User: I have a nanobody designed against a K Homology domain-containing protein from flowering plants (Mesangiospermae).

Target: MYRGSQPAIITSTTVEVVVPRSLVPIIHGEDGACLKQIRQFSDAKITITEPKPGSAETVIIISGTPEQTHAAQSLIQAFVMSERESA

Starting design: EVQLVESGGGLVQAGGSLRLFCAASGFTDSDSPMAWLRQAPGKRREWVALIESNGKTLYADSVKDRFTISRDNAKNTVSLQMNSLKPEDTAIYFCARLYDLFDFLWGQGTQVTVSS

Co-folded model of the target and the binder:
């Protein structure tokens, strides 16, 4: 059932960001609090993949519109720029 | 020469207000996200405020509703309005341009001191 206007073209993209494994706790945050904030701020779909055995790096997969993926990356950068606190 | 220069810091009494400015020179990428961070003596650096190229903003909980980040793309500047200042806000404040996860540009910082 259409309302007589053309559907908007929605562009979706996927960005893969390679990060050191040591940064995952910063990006995830205690009880996932930081990751939740990134998702809420960006409205992007975000997956932190499991690193391959022996790898010092992992991949963060970010999907959404270009605006959404940019917002997610910006907040991830802000968390990384903050000095870590070990629990 | 790519530079970020912070200004507007100073001494202010608790409850007061201060406005910080960040002037960018040597580049014209007005679409980069910008952020303010701060570091108090003996403490870890913490993220304070973020502004996207499209004007979308986010604040750390400790400053939410007291600080306002804004940008003027025509002047290539970013500012931070700080209201209801507390002694805990005492820190060196840094402006940062967010390029890429591991390639940041930030300035020398400006000192903000809030006396009780």
């Amino acid at each position: 059932m259409y309302r007589g206007s053309q559907p908007a073209i929605i562009t979706s993209t996927t960005v893969e960001v390679v990060v050191p494994r040591s940064l995952v706790p910063i990006i995830h945050g205690e009880d996932g609090a930081c990751l939740k904030q990134i998702r809420q701020f960006s409205d992007a779909k975000i997956t932190i993949t499991e690193p391959k055995p022996g790898s010092a790096e992992t991949v963060i997969i970010i999907s959404g519109t270009p605006e959404q993926t940019h917002a997610a990356q910006s907040l991830i950068q802000a968390f990384v720029m903050s000095e870590r606190e070990s629990a | 020469e790519v530079q970020l220069v912070e200004s507007g810091g100073g001494l202010v009494q608790a409850g007061g207000s201060l406005r910080l400015f960040c002037a960018a020179s040597g580049f014209t990428d007005s679409d980069s996200p910008m952020a303010w961070l701060r570091q108090a003596p003996g403490k870890r650096r913490e993220w304070v405020a973020l502004i996207e190229s499209n004007g979308k903003t986010l604040y750390a909980d400790s400053v939410k509703d007291r600080f306002t980040i804004s940008r003027d793309n025509a002047k290539n500047t970013v500012s931070l309005q700080m209201n209801s200042l507390k002694p805990e806000d005492t820190a060196i404040y840094f402006c940062a341009r967010l390029y890429d996860l591991f390639d940041f540009l930030w300035g020398q910082g400006t000192q903000v001191t809030v006396s009780s």

Numbering runs sequentially along each chain, with no antibody scheme. How does the design sit?

Advisor: All structures and binding effects here are computed, not measured. The nanobody lies along the target helix carrying S74, L75, Q77 and M81. Its CDR2 covers target F41, while CDR3 meets Q77 and M81 and reaches toward P20 and L23. Framework W47 rests on target L75 and A78, and framework R45 forms a salt bridge with target E83.

User: Would the binder mutations D100→T/F104→E hurt its grip on the target?

Advisor: No, they are predicted to improve it greatly. In CDR3, T100 keeps the backbone hydrogen bond to target Q77. E104 lies against target Q77 and M81 as the phenylalanine does, but adds a hydrogen bond to Q77 and a salt bridge with R84. These polar links plausibly outweigh minor contacts lost nearby, though the two mutations share the credit. This mutant becomes the working design.

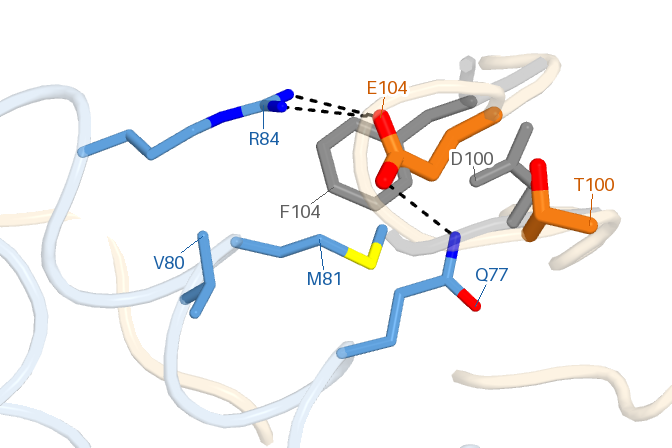
D100→T/F104→E beside target Q77, V80, M81 and R84, with old side chains gray, new ones orange and target residues blue. The close-ups each come from a single predicted structure, whose polar contacts are dashed; the text follows the consensus of the predictions, so the two can differ.

User: Does D103→N leave binding unchanged?

Advisor: Yes, predicted binding is about the same. Either side chain at this CDR3 position only grazes target Q77, so the charge seems to matter little. D103 stays.

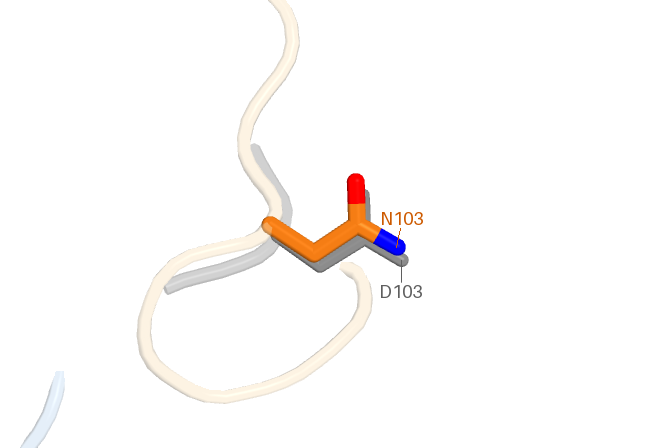
D103→N, with no target residue close enough to be drawn.

User: Should the F102→Y mutant bind worse than the working design?

Advisor: Yes, it is expected to bind worse. F102 in CDR3 nestles against target P20 and L23, whereas tyrosine keeps P20 and loses L23. The added hydroxyl probably suits this nonpolar patch poorly, and F102 stays.

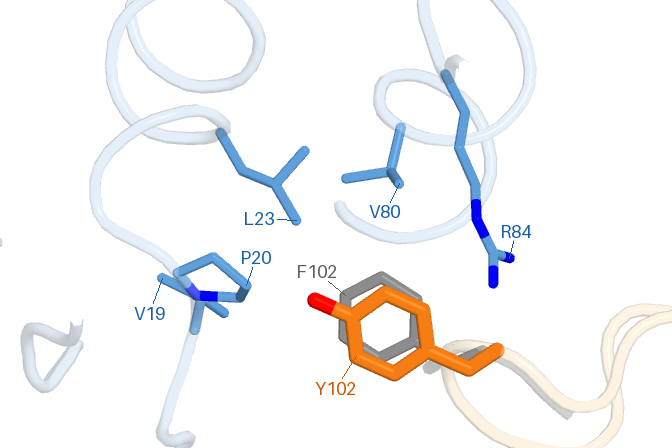
F102→Y near target V19, P20, L23, V80 and R84.

User: Compared with the working design, does L50→I/D103→Q improve binding?

Advisor: No, predicted binding declines. L50 in CDR2 touches target F41, S74 and L75. Isoleucine, which branches closer to the backbone, trades F41 for A78, and binder E52 loses F41 too. Q103 has no lasting target contact. Poorer coverage of F41 is a likely cause, though neither mutation is isolated, and neither is kept.

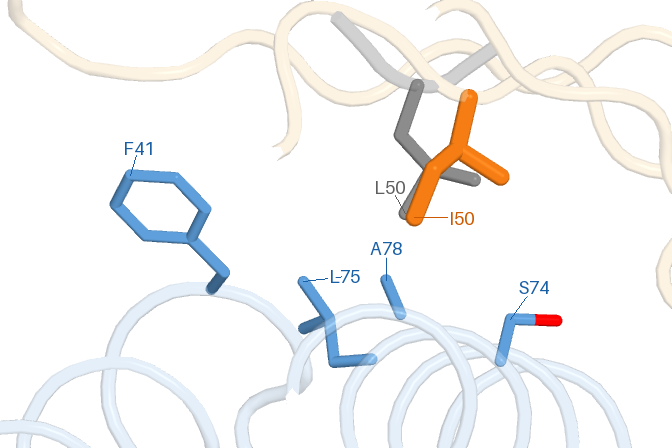
L50→I among target F41, S74, L75 and A78.

User: Does E52→L make the association less stable?

Advisor: No, it is predicted to become more stable. This CDR2 position gives up a hydrogen bond to target S74 and now sits against both F41 and A71, a nonpolar surface that probably prefers leucine to a charged group. Binder P33 also gains target H70, and binder R44 gains target R84. L52 joins the working design.

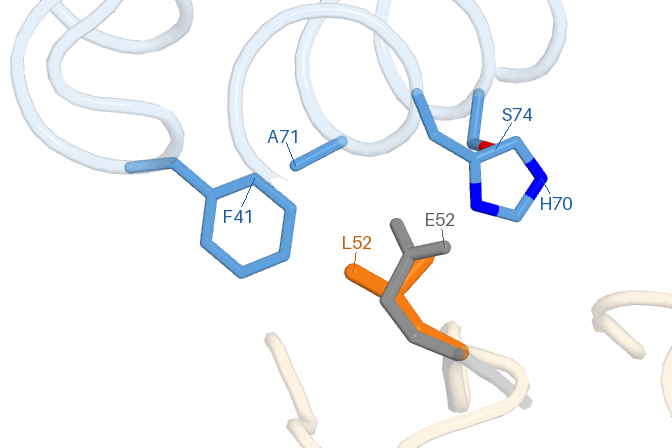
E52→L beside target F41, H70, A71 and S74.

User: Would E104→L weaken the binder's hold?

Advisor: Yes, the prediction is a large loss. Leucine still lies against target Q77 and M81 but cannot hydrogen-bond to Q77, and small contacts regained by binder A96, L98 and L101 do not compensate. The glutamate's polar end appears to matter, so E104 stays.

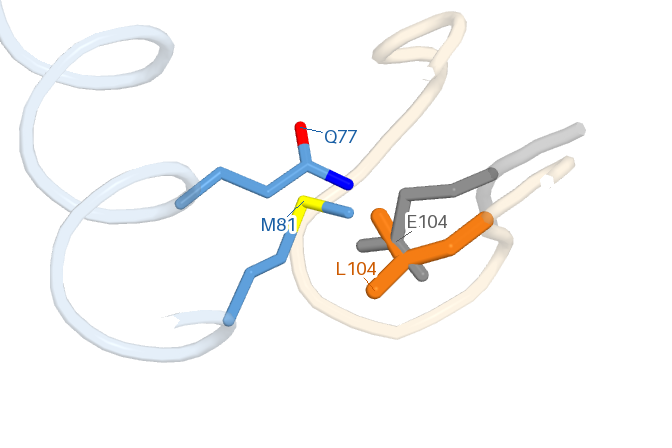
E104→L next to target Q77 and M81.

User: Is binding unchanged with F102→Y/D103→S?

Advisor: No, computed binding goes down. S103 gains a backbone hydrogen bond to target Q77, but Y102 only skims P20, L23 and V80, where phenylalanine fits closely. That agrees with the result for tyrosine alone, and both mutations are dropped.

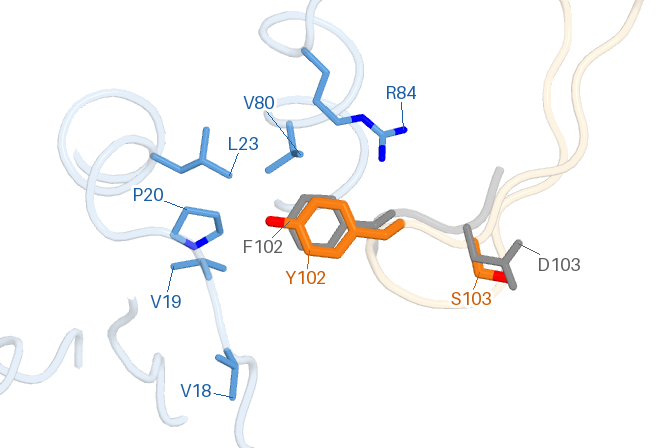
F102→Y/D103→S near target P20, L23, V80 and R84.

User: In deciding what to keep, should I expect L50→V to bind worse?

Advisor: Yes, far worse in the prediction. The shorter valine loses target F41 and S74 and only brushes L75 and A78. Binder L52 and K56 lose F41 as well, and new hydrogen bonds to target E67 and Q77 do not make up for it. Leucine's reach seems to hold CDR2 against F41, so L50 stays.

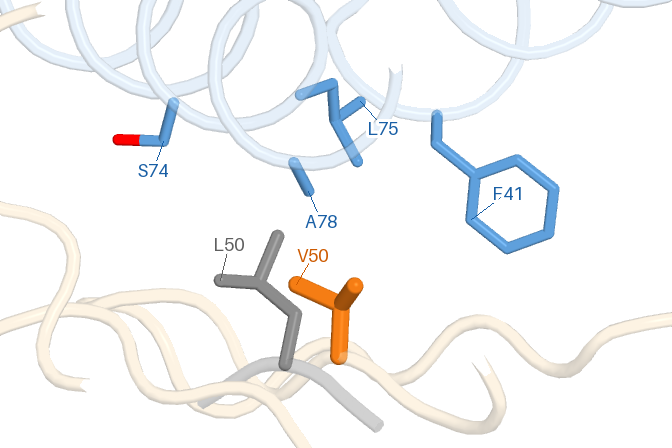
L50→V with target F41, S74, L75 and A78.

User: Does L52→K/L58→Q bind better than the working design?

Advisor: No, predicted binding falls sharply, and the mutant has no reliable placement on the target. In the working design these CDR2 leucines both touch target F41, with L52 also on A71 and L58 on Q37 and L75. Making both polar may spoil that patch, but there are no trustworthy new contacts to confirm it. Neither is kept.

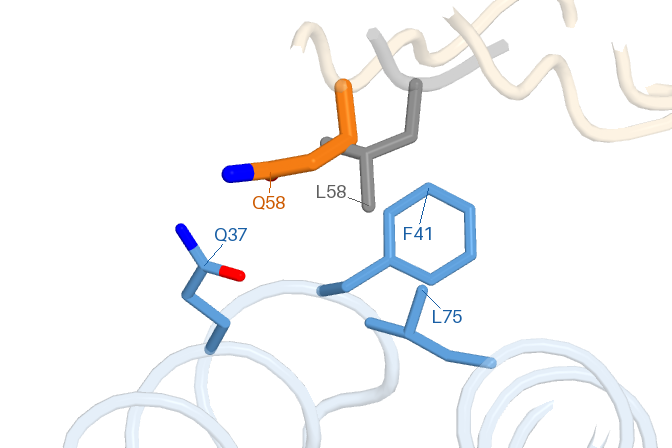
L58→Q with target Q37, F41 and L75.

User: Does L58→A destabilize the complex?

Advisor: No, the modelled complex becomes more stable. Alanine keeps target F41 and gives up Q37 and L75, while the backbone of binder Y59 gains a hydrogen bond to Q37. The smaller side chain may let that backbone approach more closely. A58 enters the working design.

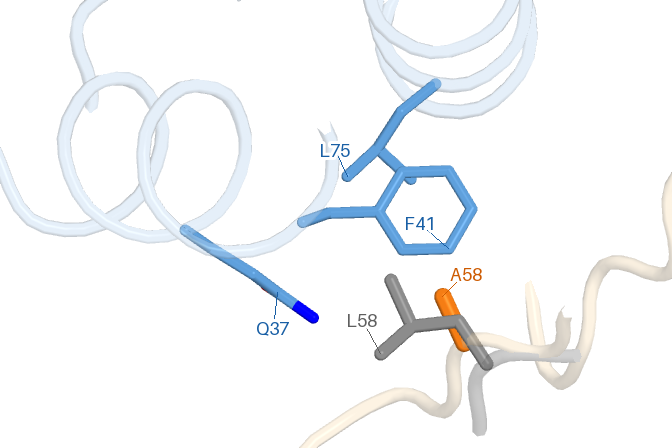
L58→A beside target Q37, F41 and L75.

User: Would L98→Y hurt the grip?

Advisor: Yes, it is predicted to weaken it greatly. Tyrosine touches target Q77 and M81 just as this CDR3 leucine does, but binder L101 loses target V80 and E104 no longer rests against Q77. The bulky ring probably displaces the neighboring loop residues. L98 stays.

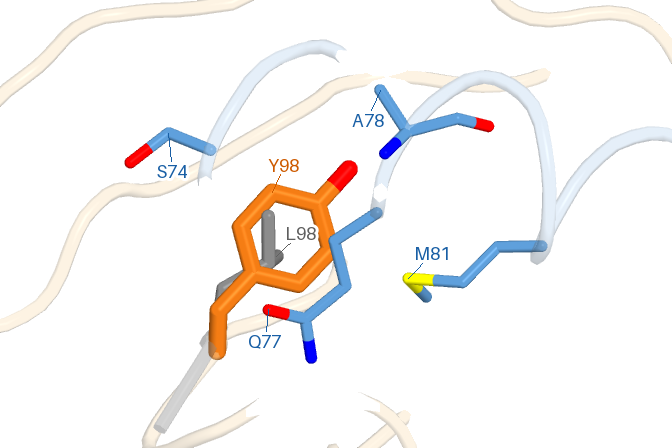
L98→Y among target S74, Q77, A78 and M81.

User: Does Y99→F leave binding as it is?

Advisor: Yes, no real change is predicted. Both rings make only glancing contact with target Q77, so the hydroxyl at this CDR3 position seems to add little. The working design keeps Y99.

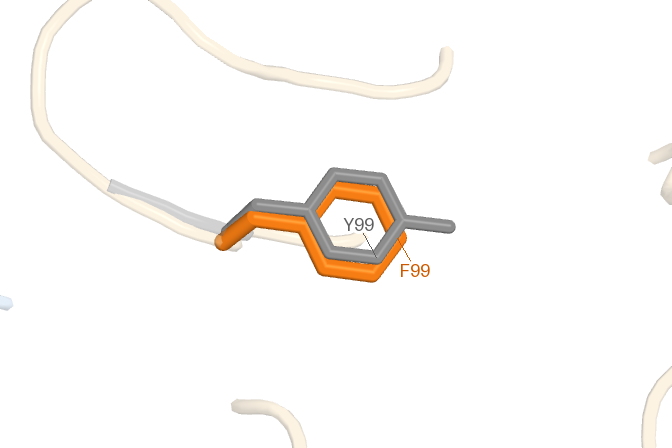
Y99→F, with no target residue near enough to appear.

User: Should L52→Y/T100→A bind worse than the working design?

Advisor: Yes, it is expected to. Y52 keeps target F41 and A71, adds H70 and S74, and hydrogen-bonds to H70 and the E67 backbone. A100 retains the backbone bond to target Q77. The contacts do not explain the decline, which could come from either mutation, and both are left out.

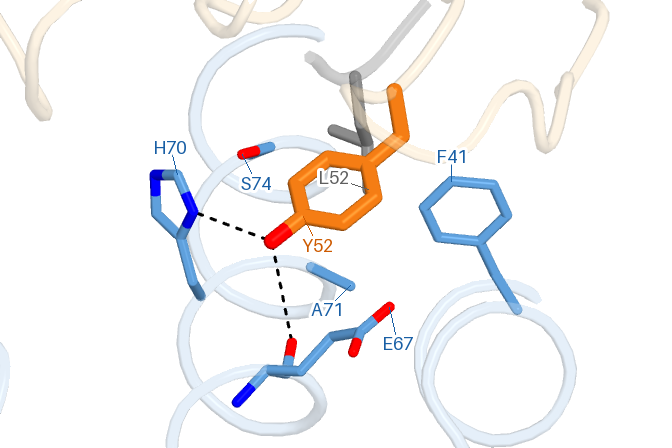
L52→Y beside target F41, E67, H70, A71 and S74.

User: Against the working design, is Y99→N/E104→M an improvement?

Advisor: No, predicted binding drops steeply. Position 99 stays marginal. M104 touches target Q77 and M81 without the hydrogen bond to Q77, and binder F102 loses target V80. The resemblance to E104→L points to the missing glutamate, although N99 may contribute. Neither is carried forward.

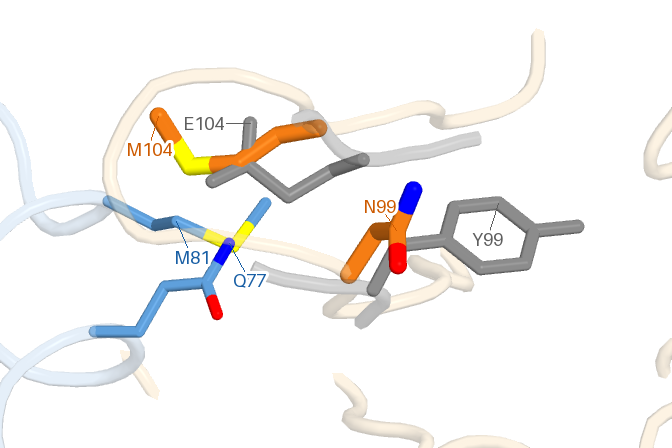
Y99→N/E104→M near target Q77 and M81.

User: Does D31→S make the association less stable?

Advisor: No, computed stability is about the same. Neither side chain at this CDR1 position makes a consistent contact with the target, and D31 stays.

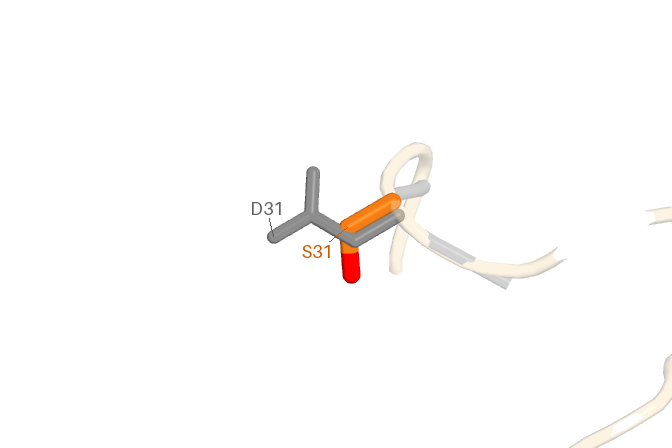
D31→S, with no target residue within drawing range.

User: Would K56→Q/A58→K loosen the binder's hold?

Advisor: Yes, weaker binding is predicted. In CDR2, Q56 preserves the lysine's contact with target F41 and its hydrogen bond to that residue's backbone. K58 reaches target Q37 and L75, as leucine does there, and binder Y59 loses its backbone bond to Q37. This fits a need for room at 58, though Q56 is not tested alone. K56 and A58 stay.

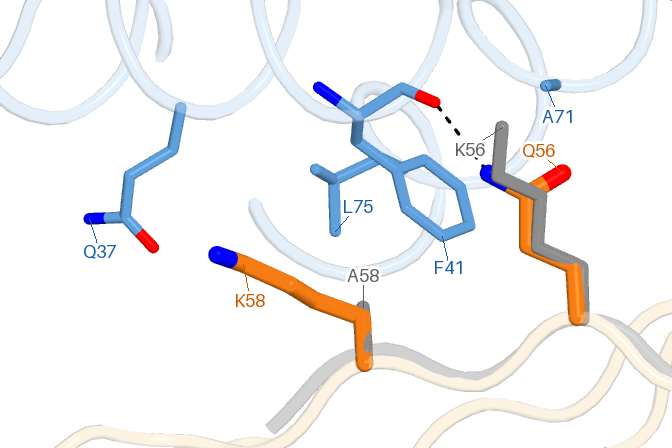
K56→Q/A58→K around target Q37, F41, A71 and L75.

User: Is binding unaffected by L98→H?

Advisor: No, modelled binding goes down a long way. Histidine keeps target Q77 but swaps M81 for A78. As with tyrosine, binder L101 loses target V80 and E104 loses its close fit against Q77. A rigid, polar ring seems a poor substitute here, so L98 stays.

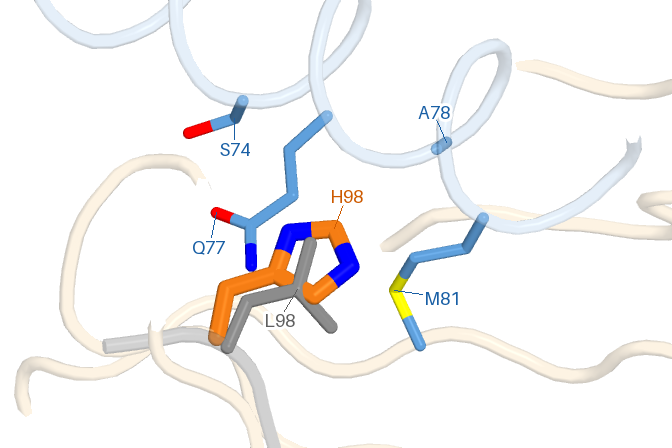
L98→H among target S74, Q77, A78 and M81.

User: Should I expect P33→T to bind worse?

Advisor: No, it is predicted to bind about equally well. The CDR1 proline leans on target H70 and S74, and threonine hydrogen-bonds to both, while binder L50 loses S74. The gains and losses may cancel, and P33 stays.

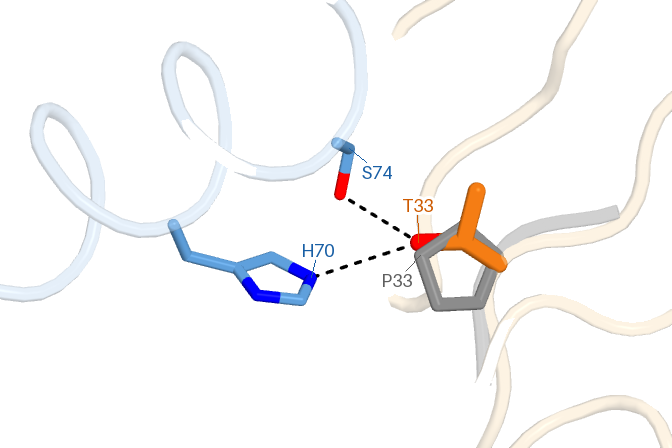
P33→T next to target H70 and S74.

User: Does A96→F/L98→N improve on the working design?

Advisor: No, predicted binding declines greatly. In CDR3, position 96 trades a faint contact with target M81 for one with Q77, and N98 keeps Q77 but loses M81. Binder L101 shifts from target V80 to V17 and I76, and F102 loses P20 and V80. Removing the leucine probably unsettles the loop again, though F96 may share the blame. Neither is kept.

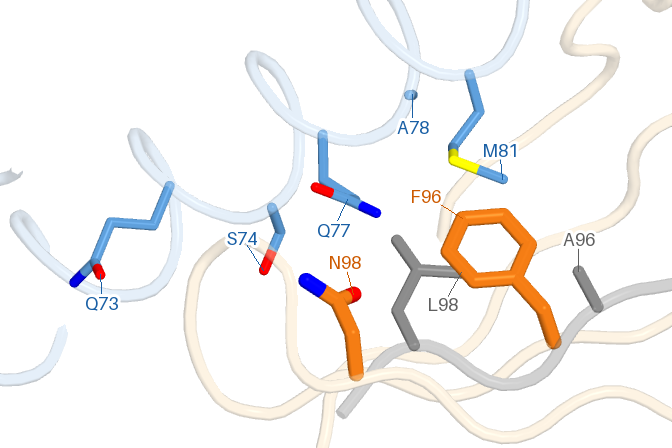
A96→F/L98→N near target Q73, S74, Q77, A78 and M81.

User: Which design comes out best overall?

Advisor: The working design, carrying E52→L/L58→A/D100→T/F104→E. It is predicted to bind far better than the start, and its interface is modelled with confidence.

Final design: EVQLVESGGGLVQAGGSLRLFCAASGFTDSDSPMAWLRQAPGKRREWVALILSNGKTAYADSVKDRFTISRDNAKNTVSLQMNSLKPEDTAIYFCARLYTLFDELWGQGTQVTVSS

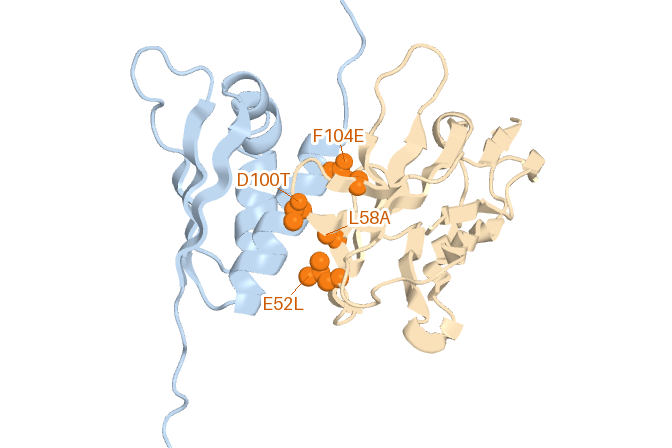
The whole final complex, with the target pale blue, the binder pale orange and side chains that differ from the start as orange spheres.

User: What does this target want from a binder?

Advisor: Around target F41, A71 and L75, the predictions favor leucines at binder 50 and 52, with a small residue at 58 that appears to let the Y59 backbone bond to target Q37. They disfavor valine at 50, and the mutants with isoleucine at 50, or lysine or tyrosine at 52, also fare worse, though each has a second mutation.

Along target Q77 and M81, they favor leucine at binder 98 and glutamate at 104, which hydrogen-bonds to Q77. Rings or polar groups at 98 and purely nonpolar side chains at 104 are best avoided. Binder 100 bonds to Q77 through its backbone, and threonine's own contribution is unresolved. Target P20, L23 and V80 are better served by phenylalanine than tyrosine at binder 102.

Framework L37, R44, R45, W47 and W106 cover the end of the target helix and the loop after it, but are never varied. Binder 31, 33, 99 and 103 each tolerate a modest substitution with no predicted gain. Overall, the predictions favor well-fitted nonpolar side chains and a hydrogen-bond partner for target Q77 over added bulk.